# Design review: an antibody Fv against an Escherichia coli transcriptional regulator

Target, a transcriptional regulator from Escherichia coli: MRGEGGVPEEQYWLLIEISSIHSEKVINALRDYMVFGGRRKDVCKRYGVSQSYFSCSLKRFLYIHQVVGRLVFFYMSEKDIPYAE

Starting Fv, numbered sequentially along each chain: VH: EVQLQESGPSLVKPSQTLSLTCSVTGDSITDGQWSWIRKFPGNKLEYMGYINANGGTYYHPSLKSRISITRDTSKNQHYLQLSSVTTEDTATYYCANHVDGYWGEGTLVTVSA VL: DIVLTQSPATLSVTPGDSVSLSCRASQSVSGSLHWYQQKSHESPRLLIKYVNERASGIPSRFSGSGSGTDFTLSINSVETEDFGMYFCQQSLKRPSTFGGGTKLEIK

Predicted starting complex, target first:
Amino acid sequence: MRGEGGVPEEQYWLLIEISSIHSEKVINALRDYMVFGGRRKDVCKRYGVSQSYFSCSLKRFLYIHQVVGRLVFFYMSEKDIPYAE
Amino acid sequence: EVQLQESGPSLVKPSQTLSLTCSVTGDSITDGQWSWIRKFPGNKLEYMGYINANGGTYYHPSLKSRISITRDTSKNQHYLQLSSVTTEDTATYYCANHVDGYWGEGTLVTVSA
Amino acid sequence: DIVLTQSPATLSVTPGDSVSLSCRASQSVSGSLHWYQQKSHESPRLLIKYVNERASGIPSRFSGSGSGTDFTLSINSVETEDFGMYFCQQSLKRPSTFGGGTKLEIK
């Protein structure tokens, strides 16, 4: 649940899929930030995204990420075994 | 501009631990994801693992029992240790920054008696 | 692990030819497919990330296409500096994996 390169890429795309984030520029910038740990200023410059717009989108992404983390308990605790790392 | 340079011994004996250093300039290793990749004779590339900005690691499952990736943020270096090496670990070892695609020059490590 | 199969293994061409290099994945990698070039005695260089996003400083004669499991790197009008090895890489599912490479050589 960390923004500096801690989110596996497959997970990133799933979180984006359920988000309201639609801007390709922001999605690419957020990908480089969340998956690979690119710096905020660098990823924003690379994709032409204002830092304020990036920050708003990041907050929304992190909220979704947090909520999904809390939901896992309801989908796995009864049937699924936490046997994967 | 980010630059990466691998260093360490070029010859390691079987059963010993291979230890390599990646020295990074032009960026902080507390930003980004820093990985080790090796290229075997015959041009086969294997992604070995990475260390994240916060120090979290991921290792290739086939190497998980023998690999350790660590760092020293004060020296801006990250390290590869691969224990119990055999001649099949002979390869050119690269460190890399994944998102920007910067690779070091690579260092050939030969494992032989 | 996701296996990436590159073909052909070797491609012999004359400078000025246009070529296509294939990378096929054993399962979908969606758009998380990247291309690298490695010339003799050099480290790998990122050419294309995410199927078609050209890396900084890469000439427009390099382009990428494809989706899912089938991907292509195209080089329009090969130059003498383009000879070397080309690798694809997927980053979608851990562990990240590389293709076996295509050697582009002078005819």

All structures and binding effects described here are predicted by computation, and none has been measured.

## Heavy Asp27→Thr

Heavy Asp27, in CDR-H1, forms a salt bridge with target Arg39. Due to its mutation to threonine, the predicted interaction is undermined, and the starting design remains the baseline. The candidate has no reliable binding pose to inspect, but a neutral threonine cannot pair with arginine by charge, which is the likely cost.

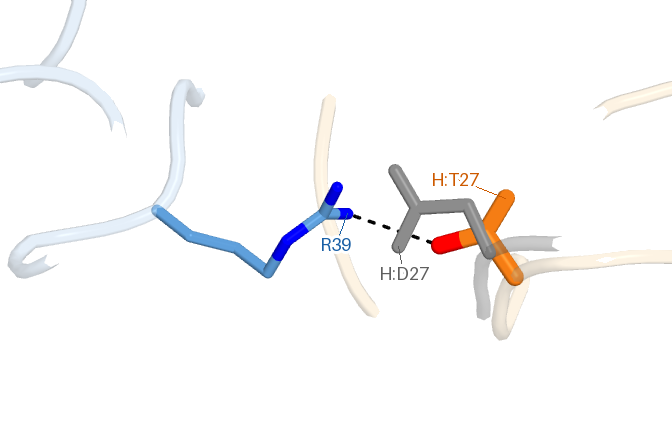
Heavy Asp27→Thr beside target Arg39, with the old side chain in gray, the new one in orange and the target in blue. In every panel, a dashed line is a polar contact in that particular model; the text goes by what most predictions agree on, which may be fewer bonds.

## Light Arg94→Lys

Light Arg94, in CDR-L3, only grazes target Pro8. Computed for lysine here: weaker binding to the target, so the mutation is dropped. The candidate's placement is uncertain. The positive charge is preserved, and so marginal a contact does not explain the loss.

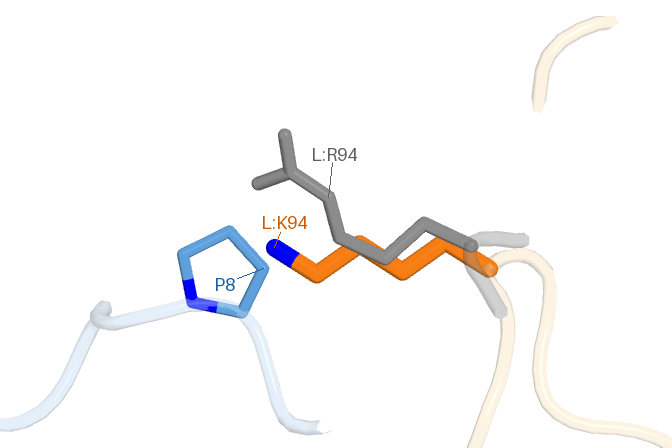
Light Arg94→Lys near target Pro8.

## Heavy Asp27→Asn

This mutation swaps the carboxylate that pairs with target Arg39 for an amide of similar shape. If we introduce it, what we expect to see is much looser binding, and Asp27 stays. No dependable pose emerges. With threonine and asparagine both falling short, the negative charge seems to be what matters in this baseline.

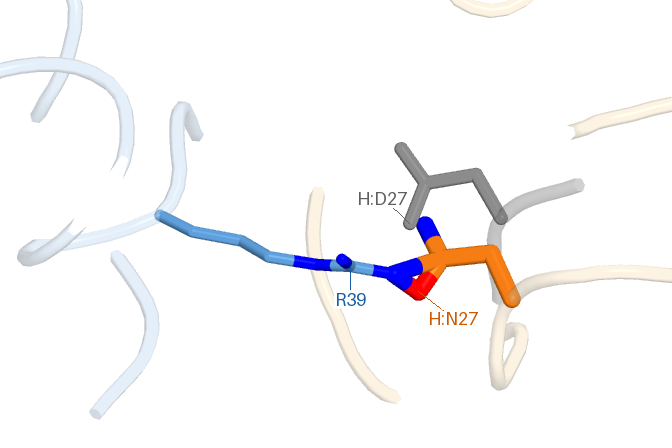
Heavy Asp27→Asn beside target Arg39.

## Heavy Val99→Pro and light Val51→Ile

Heavy Val99, in CDR-H3, rests against target Phe36, while light Val51, in CDR-L2, has no lasting contact with the target. Here's my read on the predictions for this pair: probably a loss in affinity, so neither is kept. The binding mode is unresolved. Proline restricts the backbone and might reshape CDR-H3, but its effect cannot be separated from the isoleucine's.

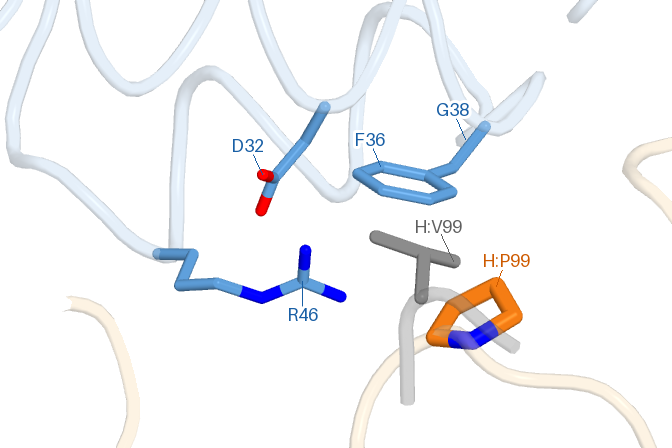
Heavy Val99→Pro laid onto the earlier design's pose, with target Asp32, Phe36, Gly38 and Arg46.

## Heavy Val99→Pro, light Ser32→Asp and light Lys93→Arg

Heavy Val99 touches target Phe36. Light Ser32, in CDR-L1, hydrogen-bonds to target Glu9, and light Lys93, in CDR-L3, lies along target Glu10 in a salt bridge. The triple change badly hurts predicted binding and is set aside. No trustworthy pose results. An aspartate facing Glu9 could replace a hydrogen bond with repulsion, although the other mutations may share the blame.

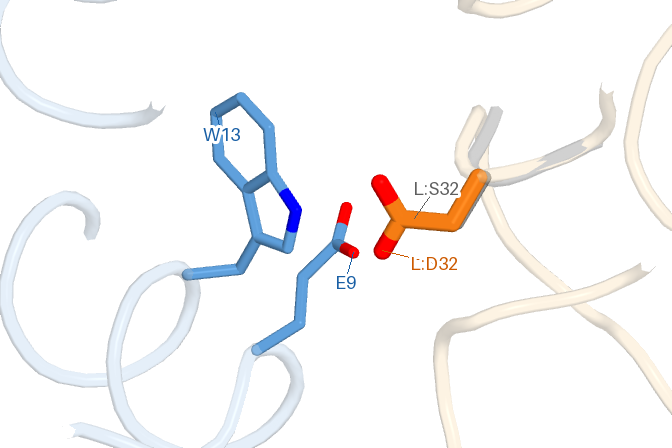
Light Ser32→Asp laid onto the earlier design's pose, with target Glu9 and Trp13.

## Light Gly31→Lys and light Arg94→Asn

Light Gly31, in CDR-L1, makes no steady contact, and light Arg94 just brushes target Pro8. The doubly mutated form of the binder is predicted to grip the target more tightly, and it becomes the baseline. Neither new side chain engages the target consistently, so the contacts do not account for the gain, and neither mutation can claim it alone.

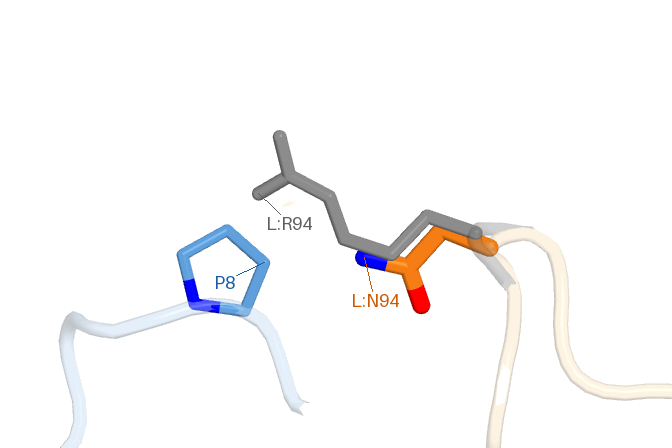
Light Arg94→Asn near target Pro8.

## Heavy His98→Leu, heavy Val99→Pro and light Leu92→Tyr

Heavy His98 and Val99, neighbours in CDR-H3, both lean on target Phe36. Light Leu92, in CDR-L3, sits against target Glu10, and their backbones share a hydrogen bond. Due to these mutations, the modelled interaction is undermined, and the baseline stands.

The binder adopts a different pose. Heavy Leu98 is out of steady contact, heavy Pro99 only skims Phe36, and light Tyr92 makes a backbone hydrogen bond to target Arg31. That bond probably cannot make up for loosening the hold on both Phe36 and Glu10.

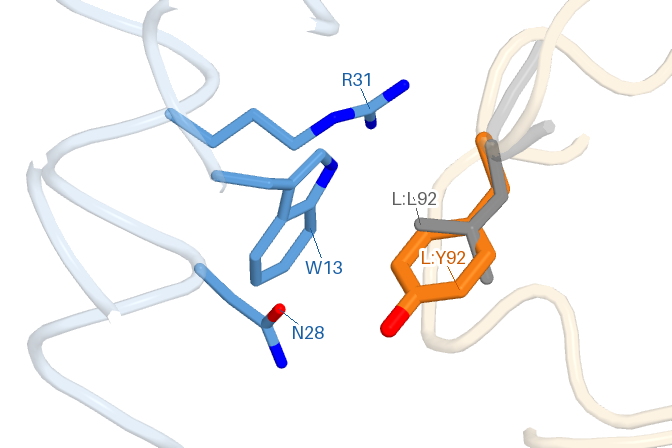
Light Leu92→Tyr with target Trp13, Asn28 and Arg31, the old binder laid onto the new pose.

## Heavy Val99→Pro

Here the valine against target Phe36 is the only residue mutated. Computed for Val99→Pro: much weaker binding to the target, so valine stays. The candidate cannot be placed with confidence. The proline itself is costly in this baseline, perhaps because the loop, with His98 next door, cannot accommodate a stiffer backbone.

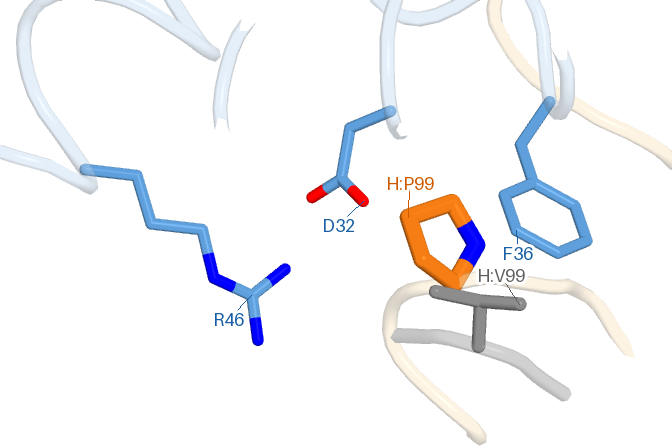
Heavy Val99→Pro laid onto the earlier design's pose, with target Asp32, Phe36 and Arg46.

## Heavy Ala53→Glu and light Lys49→Arg

Heavy Ala53, in CDR-H2, lightly touches target Gly3 and Gly37. Light Lys49, a framework residue, forms a salt bridge with target Asp32 and a hydrogen bond with target Tyr47, despite the nearby positive charges of target Arg31 and Arg46. If we introduce both mutations, what we expect to see is looser binding, so the baseline is unchanged.

The pose shifts. Heavy Glu53 gains a salt bridge with target Arg2 and a hydrogen bond with target Tyr33. Light Arg49, however, loses the lysine's bonds and presses against the like-charged Arg46, while backbone hydrogen bonds around target Gly5, Phe36 and Gly37 are lost or rearranged. These costs seem to outweigh the new salt bridge.

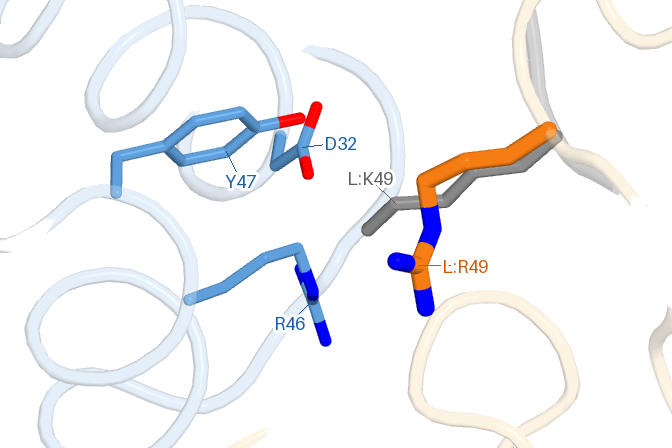
Light Lys49→Arg with target Asp32, Arg46 and Tyr47, the old binder laid onto the new pose.

## Heavy His98→Arg

Heavy His98 lies against the ring of target Phe36. Here's my read on the prediction for arginine: probably a large gain in affinity, and this candidate becomes the baseline.

Arg98 keeps the Phe36 contact and adds a hydrogen bond to the backbone of target Val35. Nearby, heavy Asp31 gains a salt bridge with target Arg2 and heavy Val99 reaches target Gly38, though heavy Gln33 loses its backbone bond to Phe36. Arginine likely suits this spot because its long chain can cover an aromatic ring while its tip reaches a polar partner.

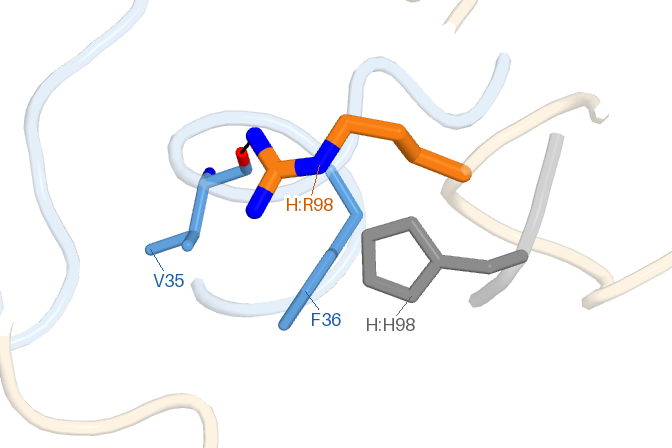
Heavy His98→Arg with target Val35 and Phe36, the old binder laid onto the new pose.

## Heavy Asp31→Tyr, heavy Arg98→Tyr and light Ser32→Asn

Heavy Asp31, in CDR-H1, forms salt bridges with target Arg2 and Arg39. Heavy Arg98 engages target Val35 and Phe36, and light Ser32 bonds to target Glu9. The combined change hurts predicted binding and is not carried forward.

Heavy Tyr31 leans on Arg39 with no charge pairing, heavy Tyr98 holds Phe36 but misses Val35, and light Asn32 bonds to target Trp13 instead of Glu9. Heavy Gly32 and Gln33 gain backbone bonds to Phe36, apparently too little to offset the polar contacts given up.

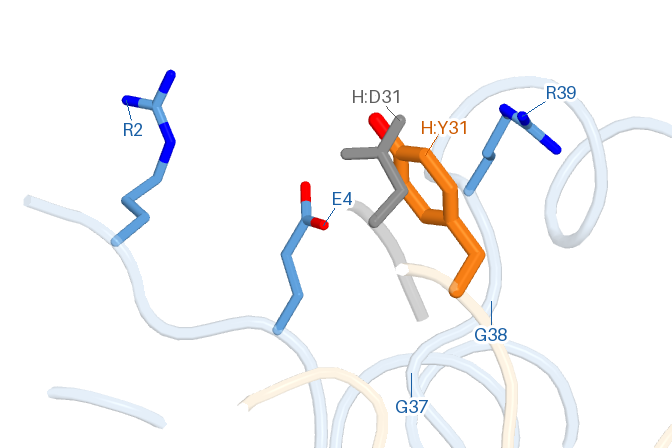
Heavy Asp31→Tyr with target Arg2, Glu4, Gly37, Gly38 and Arg39.

## Light Ser32→Gly

This mutation removes the hydroxyl that light Ser32 offers to target Glu9. The glycine form of the binder is predicted to grip the target far less tightly, so serine stays. Its pose is indeterminate. The size of the loss from this lone mutation suggests that the hydrogen bond is important, though glycine may also loosen the loop.

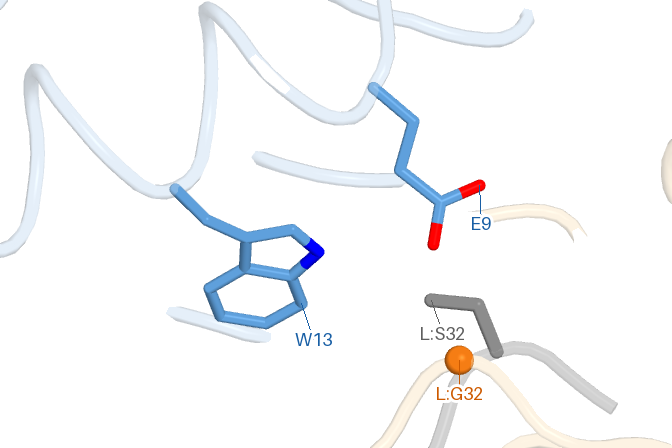
Light Ser32→Gly with target Glu9 and Trp13.

## Heavy Arg98→Ile, light Glu53→Gly and light Leu92→Phe

Heavy Arg98 holds target Val35 and Phe36, and light Leu92 lies against target Glu10. Light Glu53, in CDR-L2, forms a salt bridge with target Arg31 and a hydrogen bond with target Tyr47. Due to these mutations, the predicted interaction is severely undermined, and all are discarded. No credible pose is found. Isoleucine and glycine cannot make the side-chain bonds they replace, a plausible cause, but no mutation is isolated.

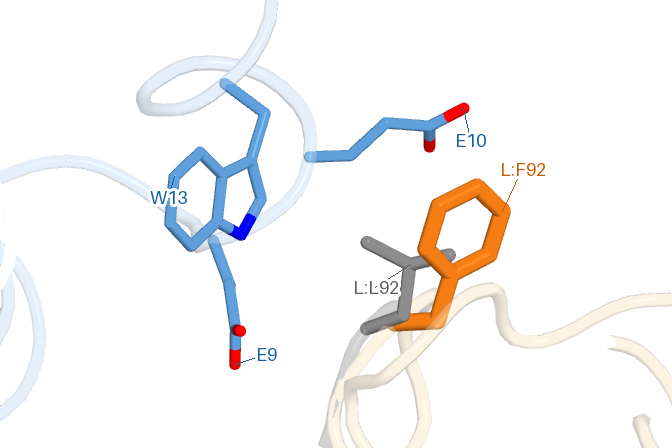
Light Leu92→Phe laid onto the earlier design's pose, with target Glu9, Glu10 and Trp13.

## Heavy Arg98→Ala and light Leu92→Ile

This candidate shortens the arginine that spans target Val35 and Phe36 and moves the branch point of the leucine beside target Glu10. Computed for the pair: much weaker binding to the target, leaving the baseline in place. The complex is too uncertain to read. Given what arginine brought, its removal is the natural suspect, though the isoleucine may contribute.

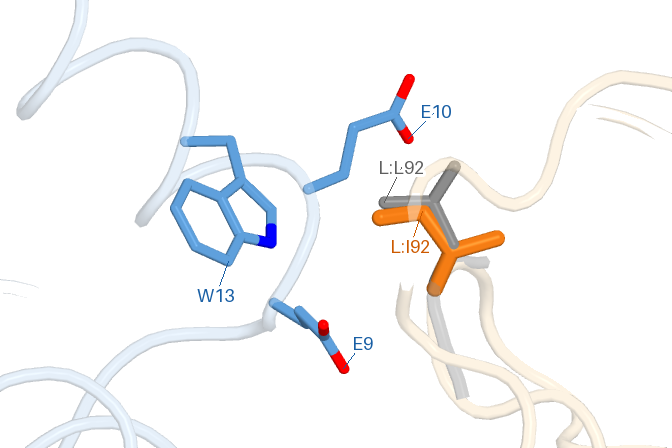
Light Leu92→Ile laid onto the earlier design's pose, with target Glu9, Glu10 and Trp13.

## Light Lys49→Val, light Ser91→Asn and light Leu92→Ser

Light Lys49 bonds to target Asp32 and Tyr47. In CDR-L3, light Ser91 hydrogen-bonds to target Glu9 and touches target Phe36, while light Leu92 meets target Glu10. If we introduce all three mutations, what we expect to see is far looser binding, so none is retained. There is no firm pose. Valine relieves the like-charge crowding near target Arg31 and Arg46 but forfeits the salt bridge, and disturbing CDR-L3 as well probably compounds the damage.

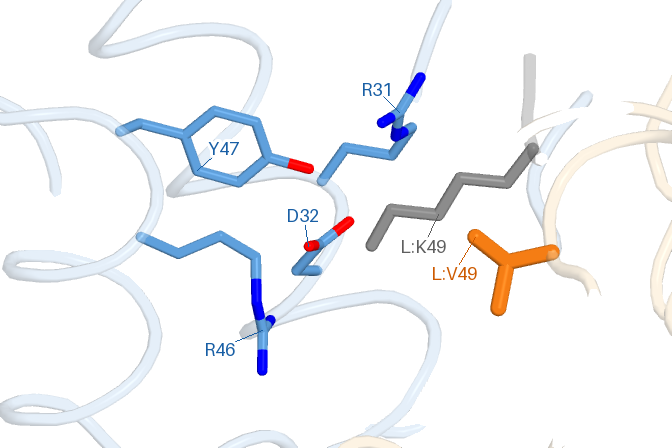
Light Lys49→Val with target Arg31, Asp32, Arg46 and Tyr47.

## Heavy Asp31→Asn, heavy Val99→Pro and light Asn52→Ser

Heavy Asp31 pairs with target Arg2 and Arg39, and heavy Val99 now contacts target Asp32, Phe36 and Gly38. Light Asn52, in CDR-L2, has no persistent partner on the target. Here's my read on the predictions for this set: probably a gain in affinity, and it becomes the baseline.

The pose shifts. Heavy Pro99 sits against Phe36, heavy Asn31 makes only glancing contacts, and light Ser52 stays clear of the target. Heavy Arg98 trades its bond to target Val35 for a salt bridge with target Glu9, heavy Gly32 bonds to the Phe36 backbone, and light Lys31 settles against target Trp13. These gains appear to outweigh the lost CDR-H1 salt bridges, including that of heavy Asp27. Proline may be tolerated now because Arg98 supports the shifted pose, but the accompanying mutations could also be responsible.

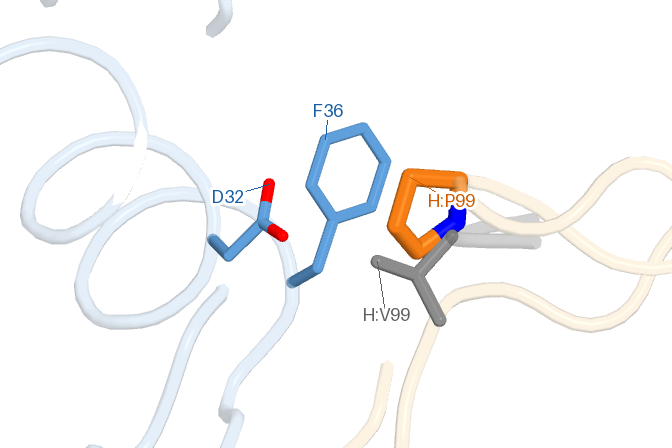
Heavy Val99→Pro with target Asp32 and Phe36, the old binder laid onto the new pose.

## The resulting design

The best design overall is this last baseline: VH: EVQLQESGPSLVKPSQTLSLTCSVTGDSITNGQWSWIRKFPGNKLEYMGYINANGGTYYHPSLKSRISITRDTSKNQHYLQLSSVTTEDTATYYCANRPDGYWGEGTLVTVSA VL: DIVLTQSPATLSVTPGDSVSLSCRASQSVSKSLHWYQQKSHESPRLLIKYVSERASGIPSRFSGSGSGTDFTLSINSVETEDFGMYFCQQSLKNPSTFGGGTKLEIK

It carries heavy Asp31→Asn, His98→Arg and Val99→Pro, with light Gly31→Lys, Asn52→Ser and Arg94→Asn. Its interface is modelled with confidence, and it is predicted to bind far better than the starting Fv.

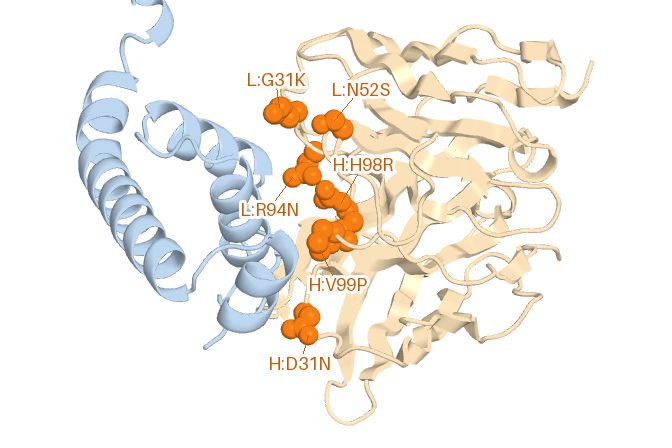
The whole final complex, with the target in pale blue, the binder in pale orange and the side chains that differ from the start as orange spheres.

## What this target wants from a binder

The predictions favor a binder that covers target Phe36 and surrounds target Glu9 with hydrogen-bond donors. Arginine at heavy 98 serves both and gives the clearest gain from a single mutation. Heavy Gln33, heavy Pro99 and light Tyr50 also enclose Phe36, while the hydroxyls of light Ser32, Tyr50 and Ser91 bond to Glu9.

Around this core, the favored designs keep light Leu92 and a positive light Lys93 against target Glu10, and an acidic light Glu53 facing target Arg31 and Tyr47. They also retain light Lys49, although its salt bridge is absent from the final pose. These positions were mutated only in combinations, so their individual importance is less certain.

The predictions argue against removing the hydroxyl at light 32 or the arginine at heavy 98, and hint that like charges near target Glu9 or Arg46 are best avoided. Other preferences depend on context: heavy Asp27 is favored in the starting pose but no longer bridges to target Arg39 in the final one, and heavy Pro99 is favored only alongside heavy Arg98, heavy Asn31 and light Ser52.